Side-chain variants of a nanobody against a transposase

Target transposase, possibly a single domain: MRTRTLRFGLYADQQGLAWVREVVVAAVGSRSARIVGESVVRTFSGSELTTADVYDLLAEQWAVEHPGRSSGAREPVELRVHLVCSLRTWRAIRKTVIKALCPEGTAPHVCRVPWMAA

Starting nanobody: EVQLVESGGGVVQPGGSLRLSCAASGFTISNVNMYWYRQAAGIERELIASIKTYDHLTYADSVKGRFTISRDNSENTMYLQMNSLRAEDTGLYYCVKFYYDGTPDDSPEYDRHWGQGTLVTVSS

Predicted starting complex, target first:
């Protein structure tokens, strides 16, 4: 079993991050996987780009979905969750998280936390 | 080579409908984040609709309920159905592919591909 990483771009404040973390924990559930670490990053070691650069579309999405509302403390970040699991389990967890982030599926909806799966 | 070609723009009366197409080549549109933007003269470009992984849809409040984004994977084409058109919908409409290669090497590639646009004119 290898360490494998879930990576999500998010436009989030602390409450939004807490909610996404809960979504991840729920998606792990009783699957054969163990969370061994987590980080929230704003920069990349191999690039001069920041998460604000890479994920600028998420802030734009939030603004067009919420006209006239302040974004508050929201910022583009990348959530990284480190799992010990098989590749198949990693894929299943990732899919479950994505579906839970916007549970309306194909119906039009407003995202609580705009997201992009890496 | 990635290419996006918009079509379906034209002149239409208020209350009318148009269907825009974005034909993609050089990649498969399934499970790729795709977007529609528009730009009117003297106004900043506006994100109006998106279709994301597993066909999650988002819309700008200004178009919600009137516009529908979709894609046909067999035609490798994304669509924007525009109903109940208004004068303020006049502008150049672009489709955009956003590609983020989530490789674990911590060296992200910021990769956006834009079409050339198709003009929509709503005139009384």

The site included a helical stretch of the target from Val54 to Glu65, a second helix bearing Lys95 and Ile98, a strand around Trp115, and loops around Phe44 and Pro108. The nanobody met it mainly with CDR2, CDR3 and framework residues. All structures and effects on binding described here were computed, not measured.

Numbering runs sequentially along each chain, not by an antibody scheme. Each step mutated the best nanobody so far, called the reference, and was compared with it.

1. L57F enlarged a CDR2 leucine whose backbone hydrogen-bonded to target His109. The predicted effect was negative. The variant could not be placed reliably, perhaps because the rigid ring disturbed that stretch of backbone.

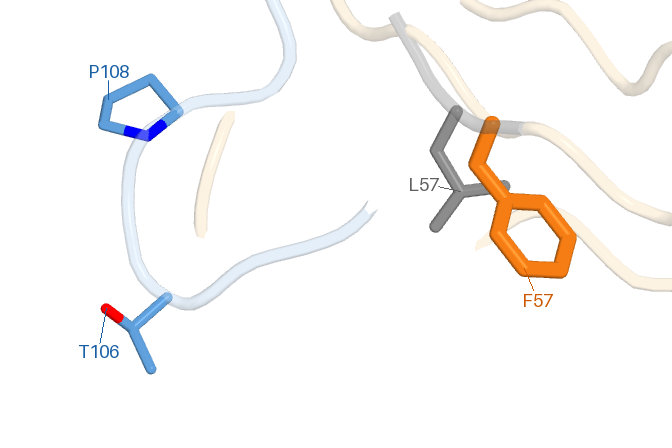
L57F is shown near target Thr106 and Pro108, with the old side chain gray, the new one orange and target residues blue. The close-ups each come from a single predicted structure, whose polar contacts are dashed; the discussion ignores those that don't recur across predictions.

2. R112K changed a CDR3 arginine that formed a salt bridge with target Asp56 and lay against target Leu57. It came out ahead in the prediction and became the reference. Lysine kept the salt bridge without the leucine contact, while nanobody Thr53 reached target Ile98. The smaller charged group may have let the interface settle differently.

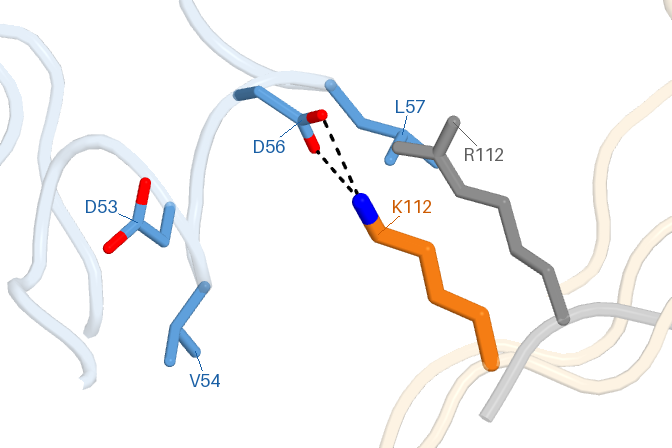
R112K is shown with target Asp56 and Leu57.

3. K52T shortened a CDR2 lysine that rested on target Trp115 and hydrogen-bonded to its backbone and to target Gln61. The predicted effect was strongly negative, and no dependable complex emerged. Threonine probably lacked the reach to bridge the target's helix and strand.

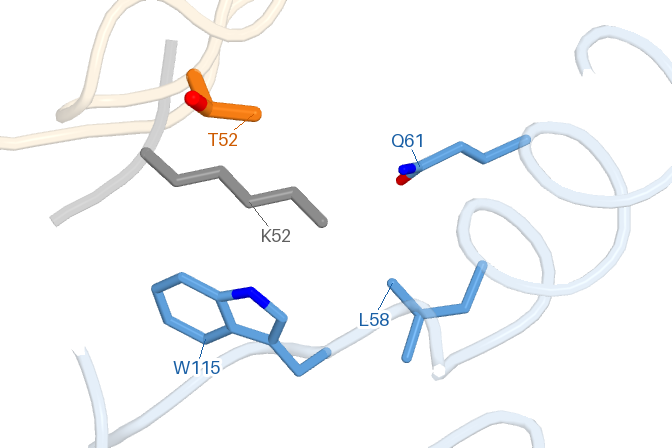
K52T is shown with target Leu58, Gln61 and Trp115.

4. Y99F removed the hydroxyl from a CDR3 tyrosine that hydrogen-bonded to target Tyr55 and touched target Ala118. The prediction put it behind. Phenylalanine lay against target Tyr55 and Met116, but this nonpolar contact apparently did not repay the lost hydrogen bond.

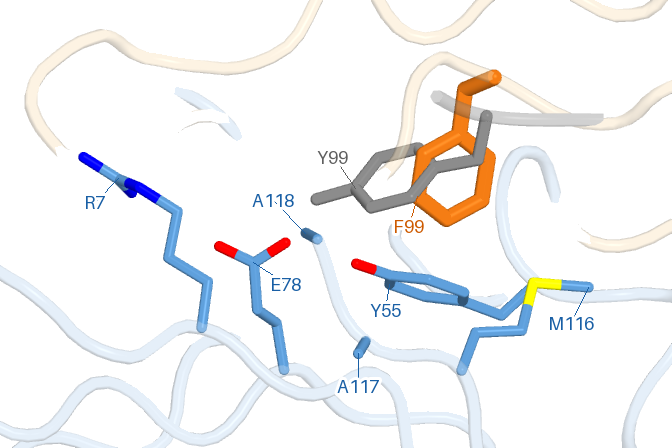
Y99F is shown with target Tyr55, Met116 and Ala118.

5. Y54Q replaced a CDR2 ring lying against target Lys95 and Ile98. This variant came out behind in the prediction. Glutamine retained only the isoleucine contact, suggesting that the broad ring better covered the lysine's hydrocarbon stem.

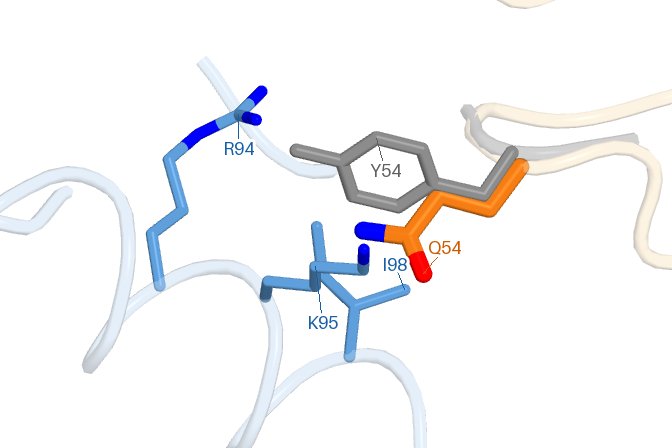
Y54Q is shown with target Lys95 and Ile98.

6. Y54F/D55I/P104L changed that same tyrosine, a neighboring aspartate grazing target Thr106, and a CDR3 proline that touched target Arg4, Leu87 and Trp90 and shared a backbone hydrogen bond with target Thr5. Their predicted effect was negative. The nanobody shifted, its Phe54 found no lasting partner, and its Ile55 and Leu104 only brushed the target. Added hydrophobicity seemingly brought little packing, though no single mutation could be blamed.

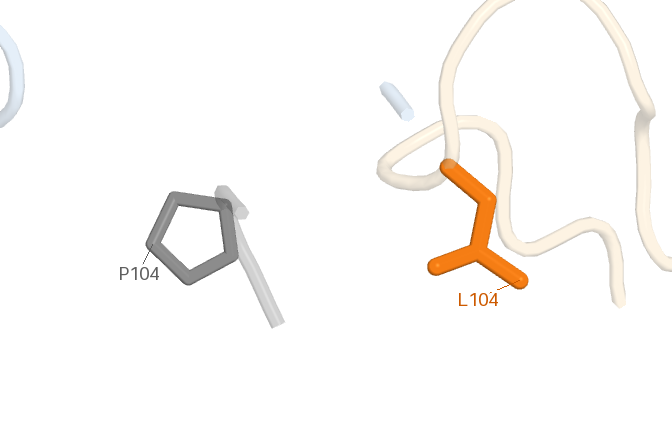
P104L is shown with the old binder laid onto the new pose and no target residue close enough to draw.

7. D101E lengthened a CDR3 aspartate that only skimmed target Arg94. It fell behind in the prediction. Glutamate made no persistent contact, and nanobody Asp61 lost its backbone hydrogen bond to target Val64. The local contacts did not explain the result.

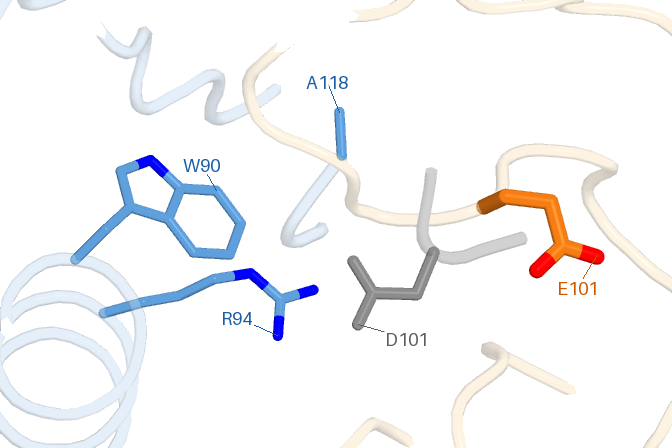
D101E is shown with target Trp90, Arg94 and Ala118.

8. T58Y put a ring in place of a CDR2 threonine touching target Gln61. The predicted effect was negative. Tyrosine reached target Val64, but nanobody Ala60 and Asp61 lost their hold on that residue, and nanobody Tyr59 left target Pro108. The bulkier side chain probably displaced its neighbors.

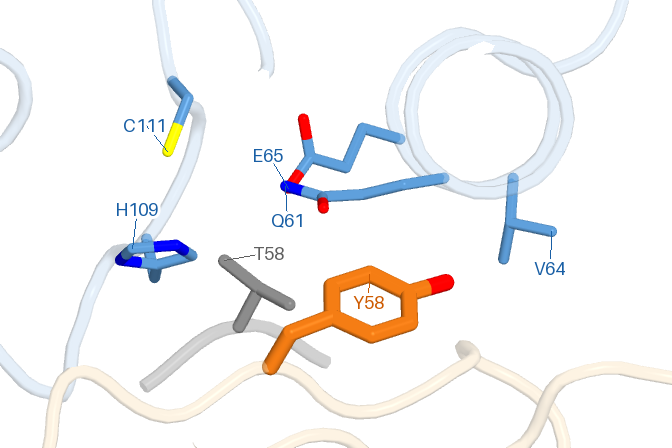
T58Y is shown with target Gln61, Val64 and Glu65.

9. D105F replaced a CDR3 aspartate that formed a salt bridge with target Arg2. The prediction placed it ahead, making it the reference. Phenylalanine settled against target Leu49 and the nanobody shifted, bringing its Tyr100 onto target Phe44 and Val54. This hydrophobic packing may have outweighed the salt bridge, since charge pairs often contribute little when exposed to water.

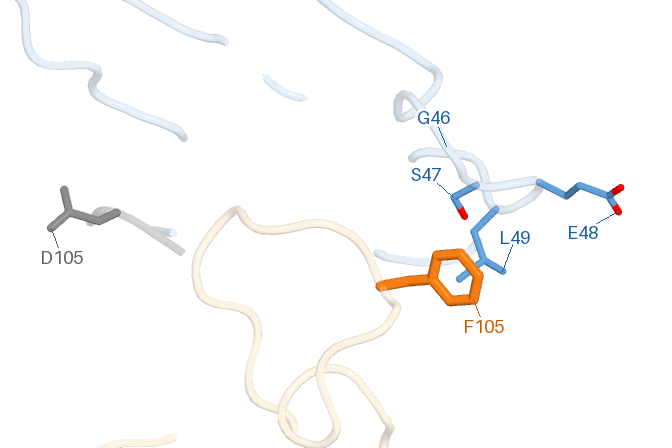
D105F is shown near target Gly46 through Leu49, with the old binder laid onto the new pose.

10. Y100E/G102D/F105E introduced acids into CDR3. The tyrosine had contacted target Phe44, Val54, Tyr55 and Ala118, the glycine had grazed target Arg7 and Ala118, and the phenylalanine had touched target Leu49. The variant came out far behind in the prediction, without a reliable placement. Trading rings for charges against a largely nonpolar surface was a likely cause.

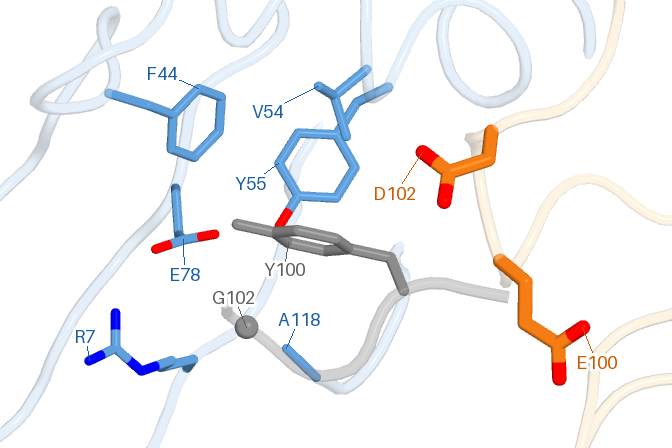
Y100E/G102D is shown near target Arg7, Phe44, Val54 and Glu78, with the variant laid onto the earlier pose.

11. Y110W enlarged a CDR3 ring resting on target Leu49 and Val54. Here the predicted effect was negative. Tryptophan kept both partners, but nanobody Tyr100 lost target Phe44, suggesting that the extra bulk disturbed nearby packing.

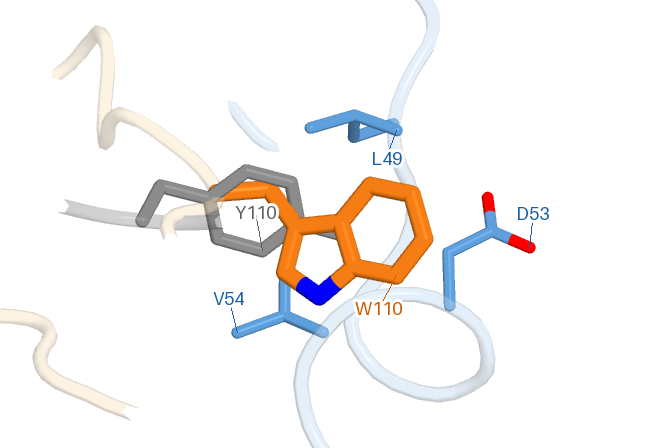
Y110W is shown with target Leu49, Asp53 and Val54.

12. D101G removed a CDR3 side chain that had no lasting target contact. The predicted effect was strongly negative, and the complex became uncertain. Direct contacts offered no explanation. Since glutamate had also fallen behind, aspartate may have supported a loop shape that neither a longer acid nor flexible glycine preserved.

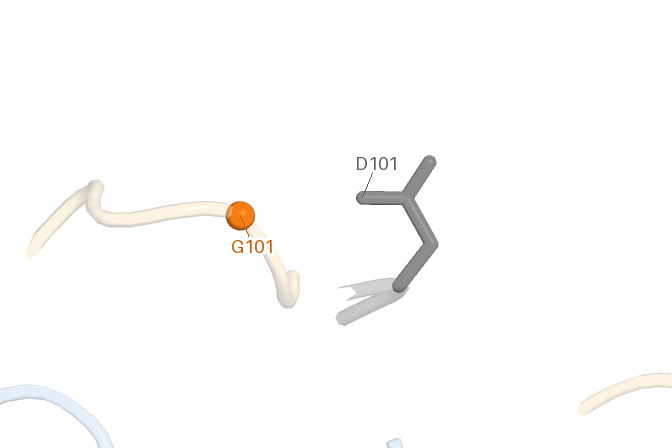
D101G is shown with the variant laid onto the earlier pose and no target residue close enough to draw.

13. Y54H substituted a smaller, more polar ring for the CDR2 tyrosine on target Lys95 and Ile98. It finished far behind in the prediction. Like glutamine, histidine kept only the isoleucine contact, and nanobody Thr53 also lost target Trp115. Poorer CDR2 packing probably outweighed the new contacts made by nanobody Phe105.

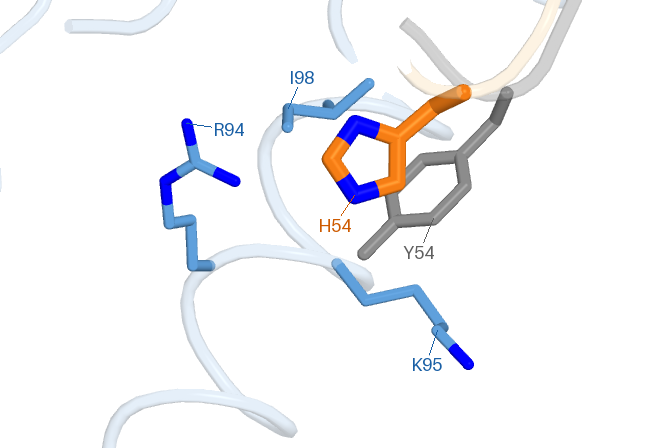
Y54H is shown with target Arg94, Lys95 and Ile98.

14. G102S/E109T/Y110F changed the CDR3 glycine grazing target Arg7 and Ala118, a glutamate without a steady partner, and the tyrosine on target Leu49 and Val54. The predicted effect was positive, and this became the reference. Serine hydrogen-bonded to target Arg7 through both backbone and side chain, threonine remained unengaged, and phenylalanine preserved the ring's contacts. The new bonds were a plausible reason, but no variant isolated them.

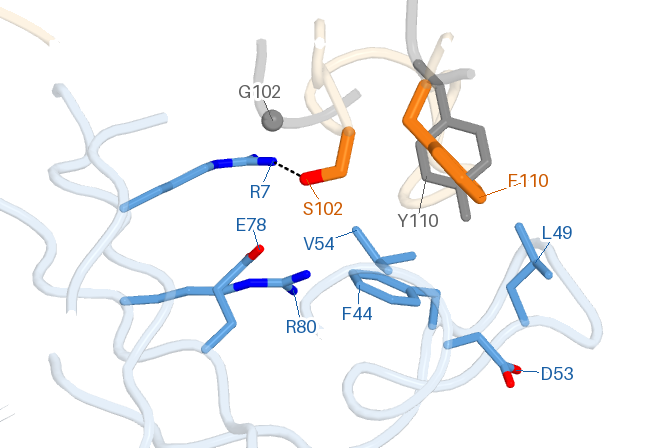
G102S/Y110F is shown with target Arg7, Leu49 and Val54.

15. Y59F took the hydroxyl off a CDR2 tyrosine lying against target Pro108. The predicted effect was roughly neutral, so the reference stayed. Phenylalanine merely brushed target Glu65, while nanobody His56 gained a hydrogen bond to the backbone of target Cys102, possibly offsetting the lost packing.

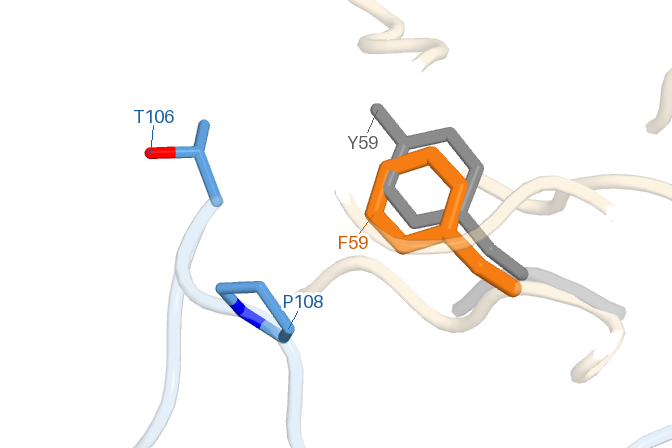
Y59F is shown with target Thr106 and Pro108.

16. D55G/Y100F/F110D altered the CDR2 aspartate near target Thr106 and two CDR3 rings. The tyrosine had touched target Phe44, Val54, Tyr55 and Ala118 and hydrogen-bonded to target Glu78, while the phenylalanine had covered target Leu49 and Val54. The prediction left this variant far behind. Nanobody Phe100 lost target Glu78 and Phe44, and nanobody Gly55 and Asp110 made only glancing contacts. Both the missing hydroxyl and a charge facing nonpolar residues may have contributed.

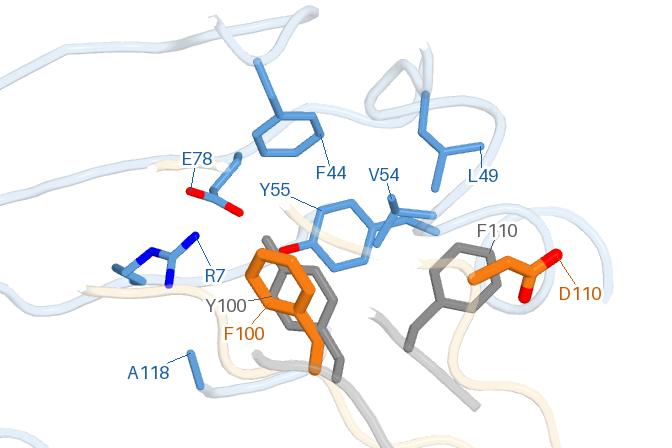
Y100F/F110D is shown with target Phe44, Leu49, Val54 and Glu78.

17. Y35W/H56Y/T58Y enlarged a CDR1 tyrosine on target Leu57, a CDR2 histidine on target Cys102, Cys111 and Trp115, and the threonine on target Gln61. Together their predicted effect was strongly negative. Each found new partners, including target Met116, Ile98 and Glu65 respectively, but nanobody Ala60 and Asp61 lost target Val64. T58Y alone had caused that same loss, suggesting that crowding there was part of the cost.

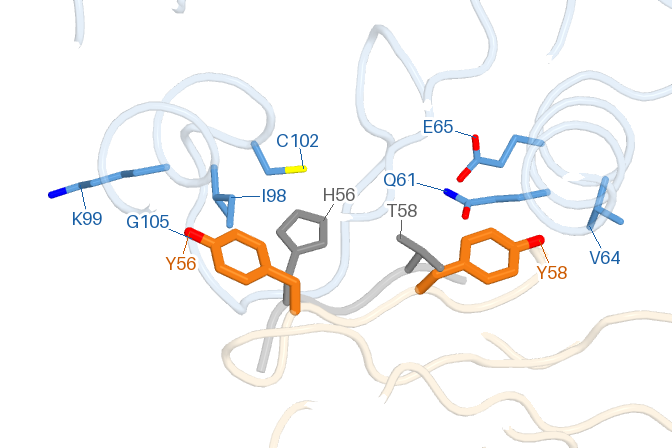
H56Y/T58Y is shown with target Gln61, Val64, Glu65, Ile98 and Cys102.

18. N33F/T58W/K112S changed a CDR1 asparagine skimming target Met116, the threonine on target Gln61, and the lysine that paired with target Asp56 and by now touched target Leu57. It came out far behind in the prediction, with no trustworthy arrangement of the complex. Bulk at nanobody position 58 and removal of the salt bridge were plausible causes that could not be separated.

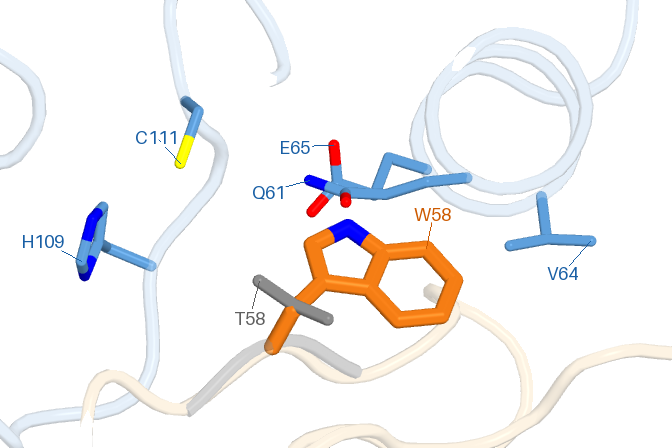
T58W is shown near target Gln61, Val64 and Glu65, with the variant laid onto the earlier pose.

The best design came from step 14 and carried G102S/D105F/E109T/Y110F/R112K. It came out far ahead of the start in the prediction, with a confidently modelled interface.

Final nanobody: EVQLVESGGGVVQPGGSLRLSCAASGFTISNVNMYWYRQAAGIERELIASIKTYDHLTYADSVKGRFTISRDNSENTMYLQMNSLRAEDTGLYYCVKFYYDSTPFDSPTFDKHWGQGTLVTVSS

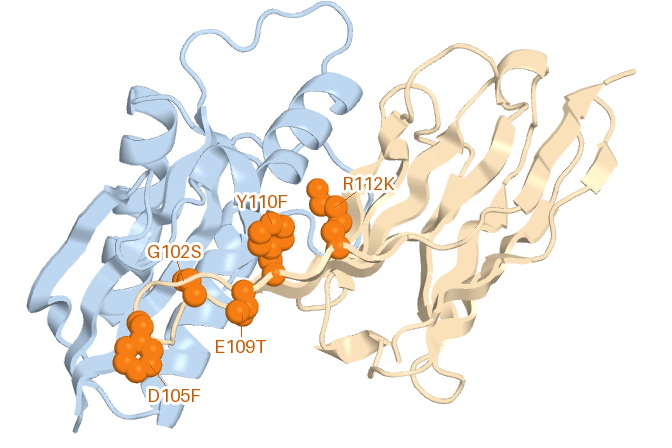
The final complex is shown with the target pale blue, the binder pale orange and side chains that differ from the start as orange spheres.

For this target, the predictions favored aromatic CDR3 side chains over the nonpolar surface around target Phe44, Leu49 and Val54. On the nanobody, that meant tyrosine at 100, which also bonded to target Glu78, phenylalanine or tyrosine at 110, and phenylalanine over aspartate at 105, although that ring was not a main contact in the final model. Polar partners surrounded these rings: nanobody Lys112 for target Asp56, nanobody Ser102 for target Arg7, and the unvaried nanobody Asp106 for target Ser45 and Arg80.

In CDR2, they favored a long Lys52 to link target Gln61 and Trp115, Tyr54 to cover target Lys95 and Ile98, and a small Thr58 that left the adjoining framework against target Val64. Nanobody Tyr35 and Tyr37 covered target Leu57, though neither was varied alone.

The predictions disfavored extra bulk at nanobody positions 57, 58 and 110, acids in place of the CDR3 rings, and loss of the hydroxyl on nanobody Tyr99. They also favored keeping nanobody Asp101, even though it hardly met the target.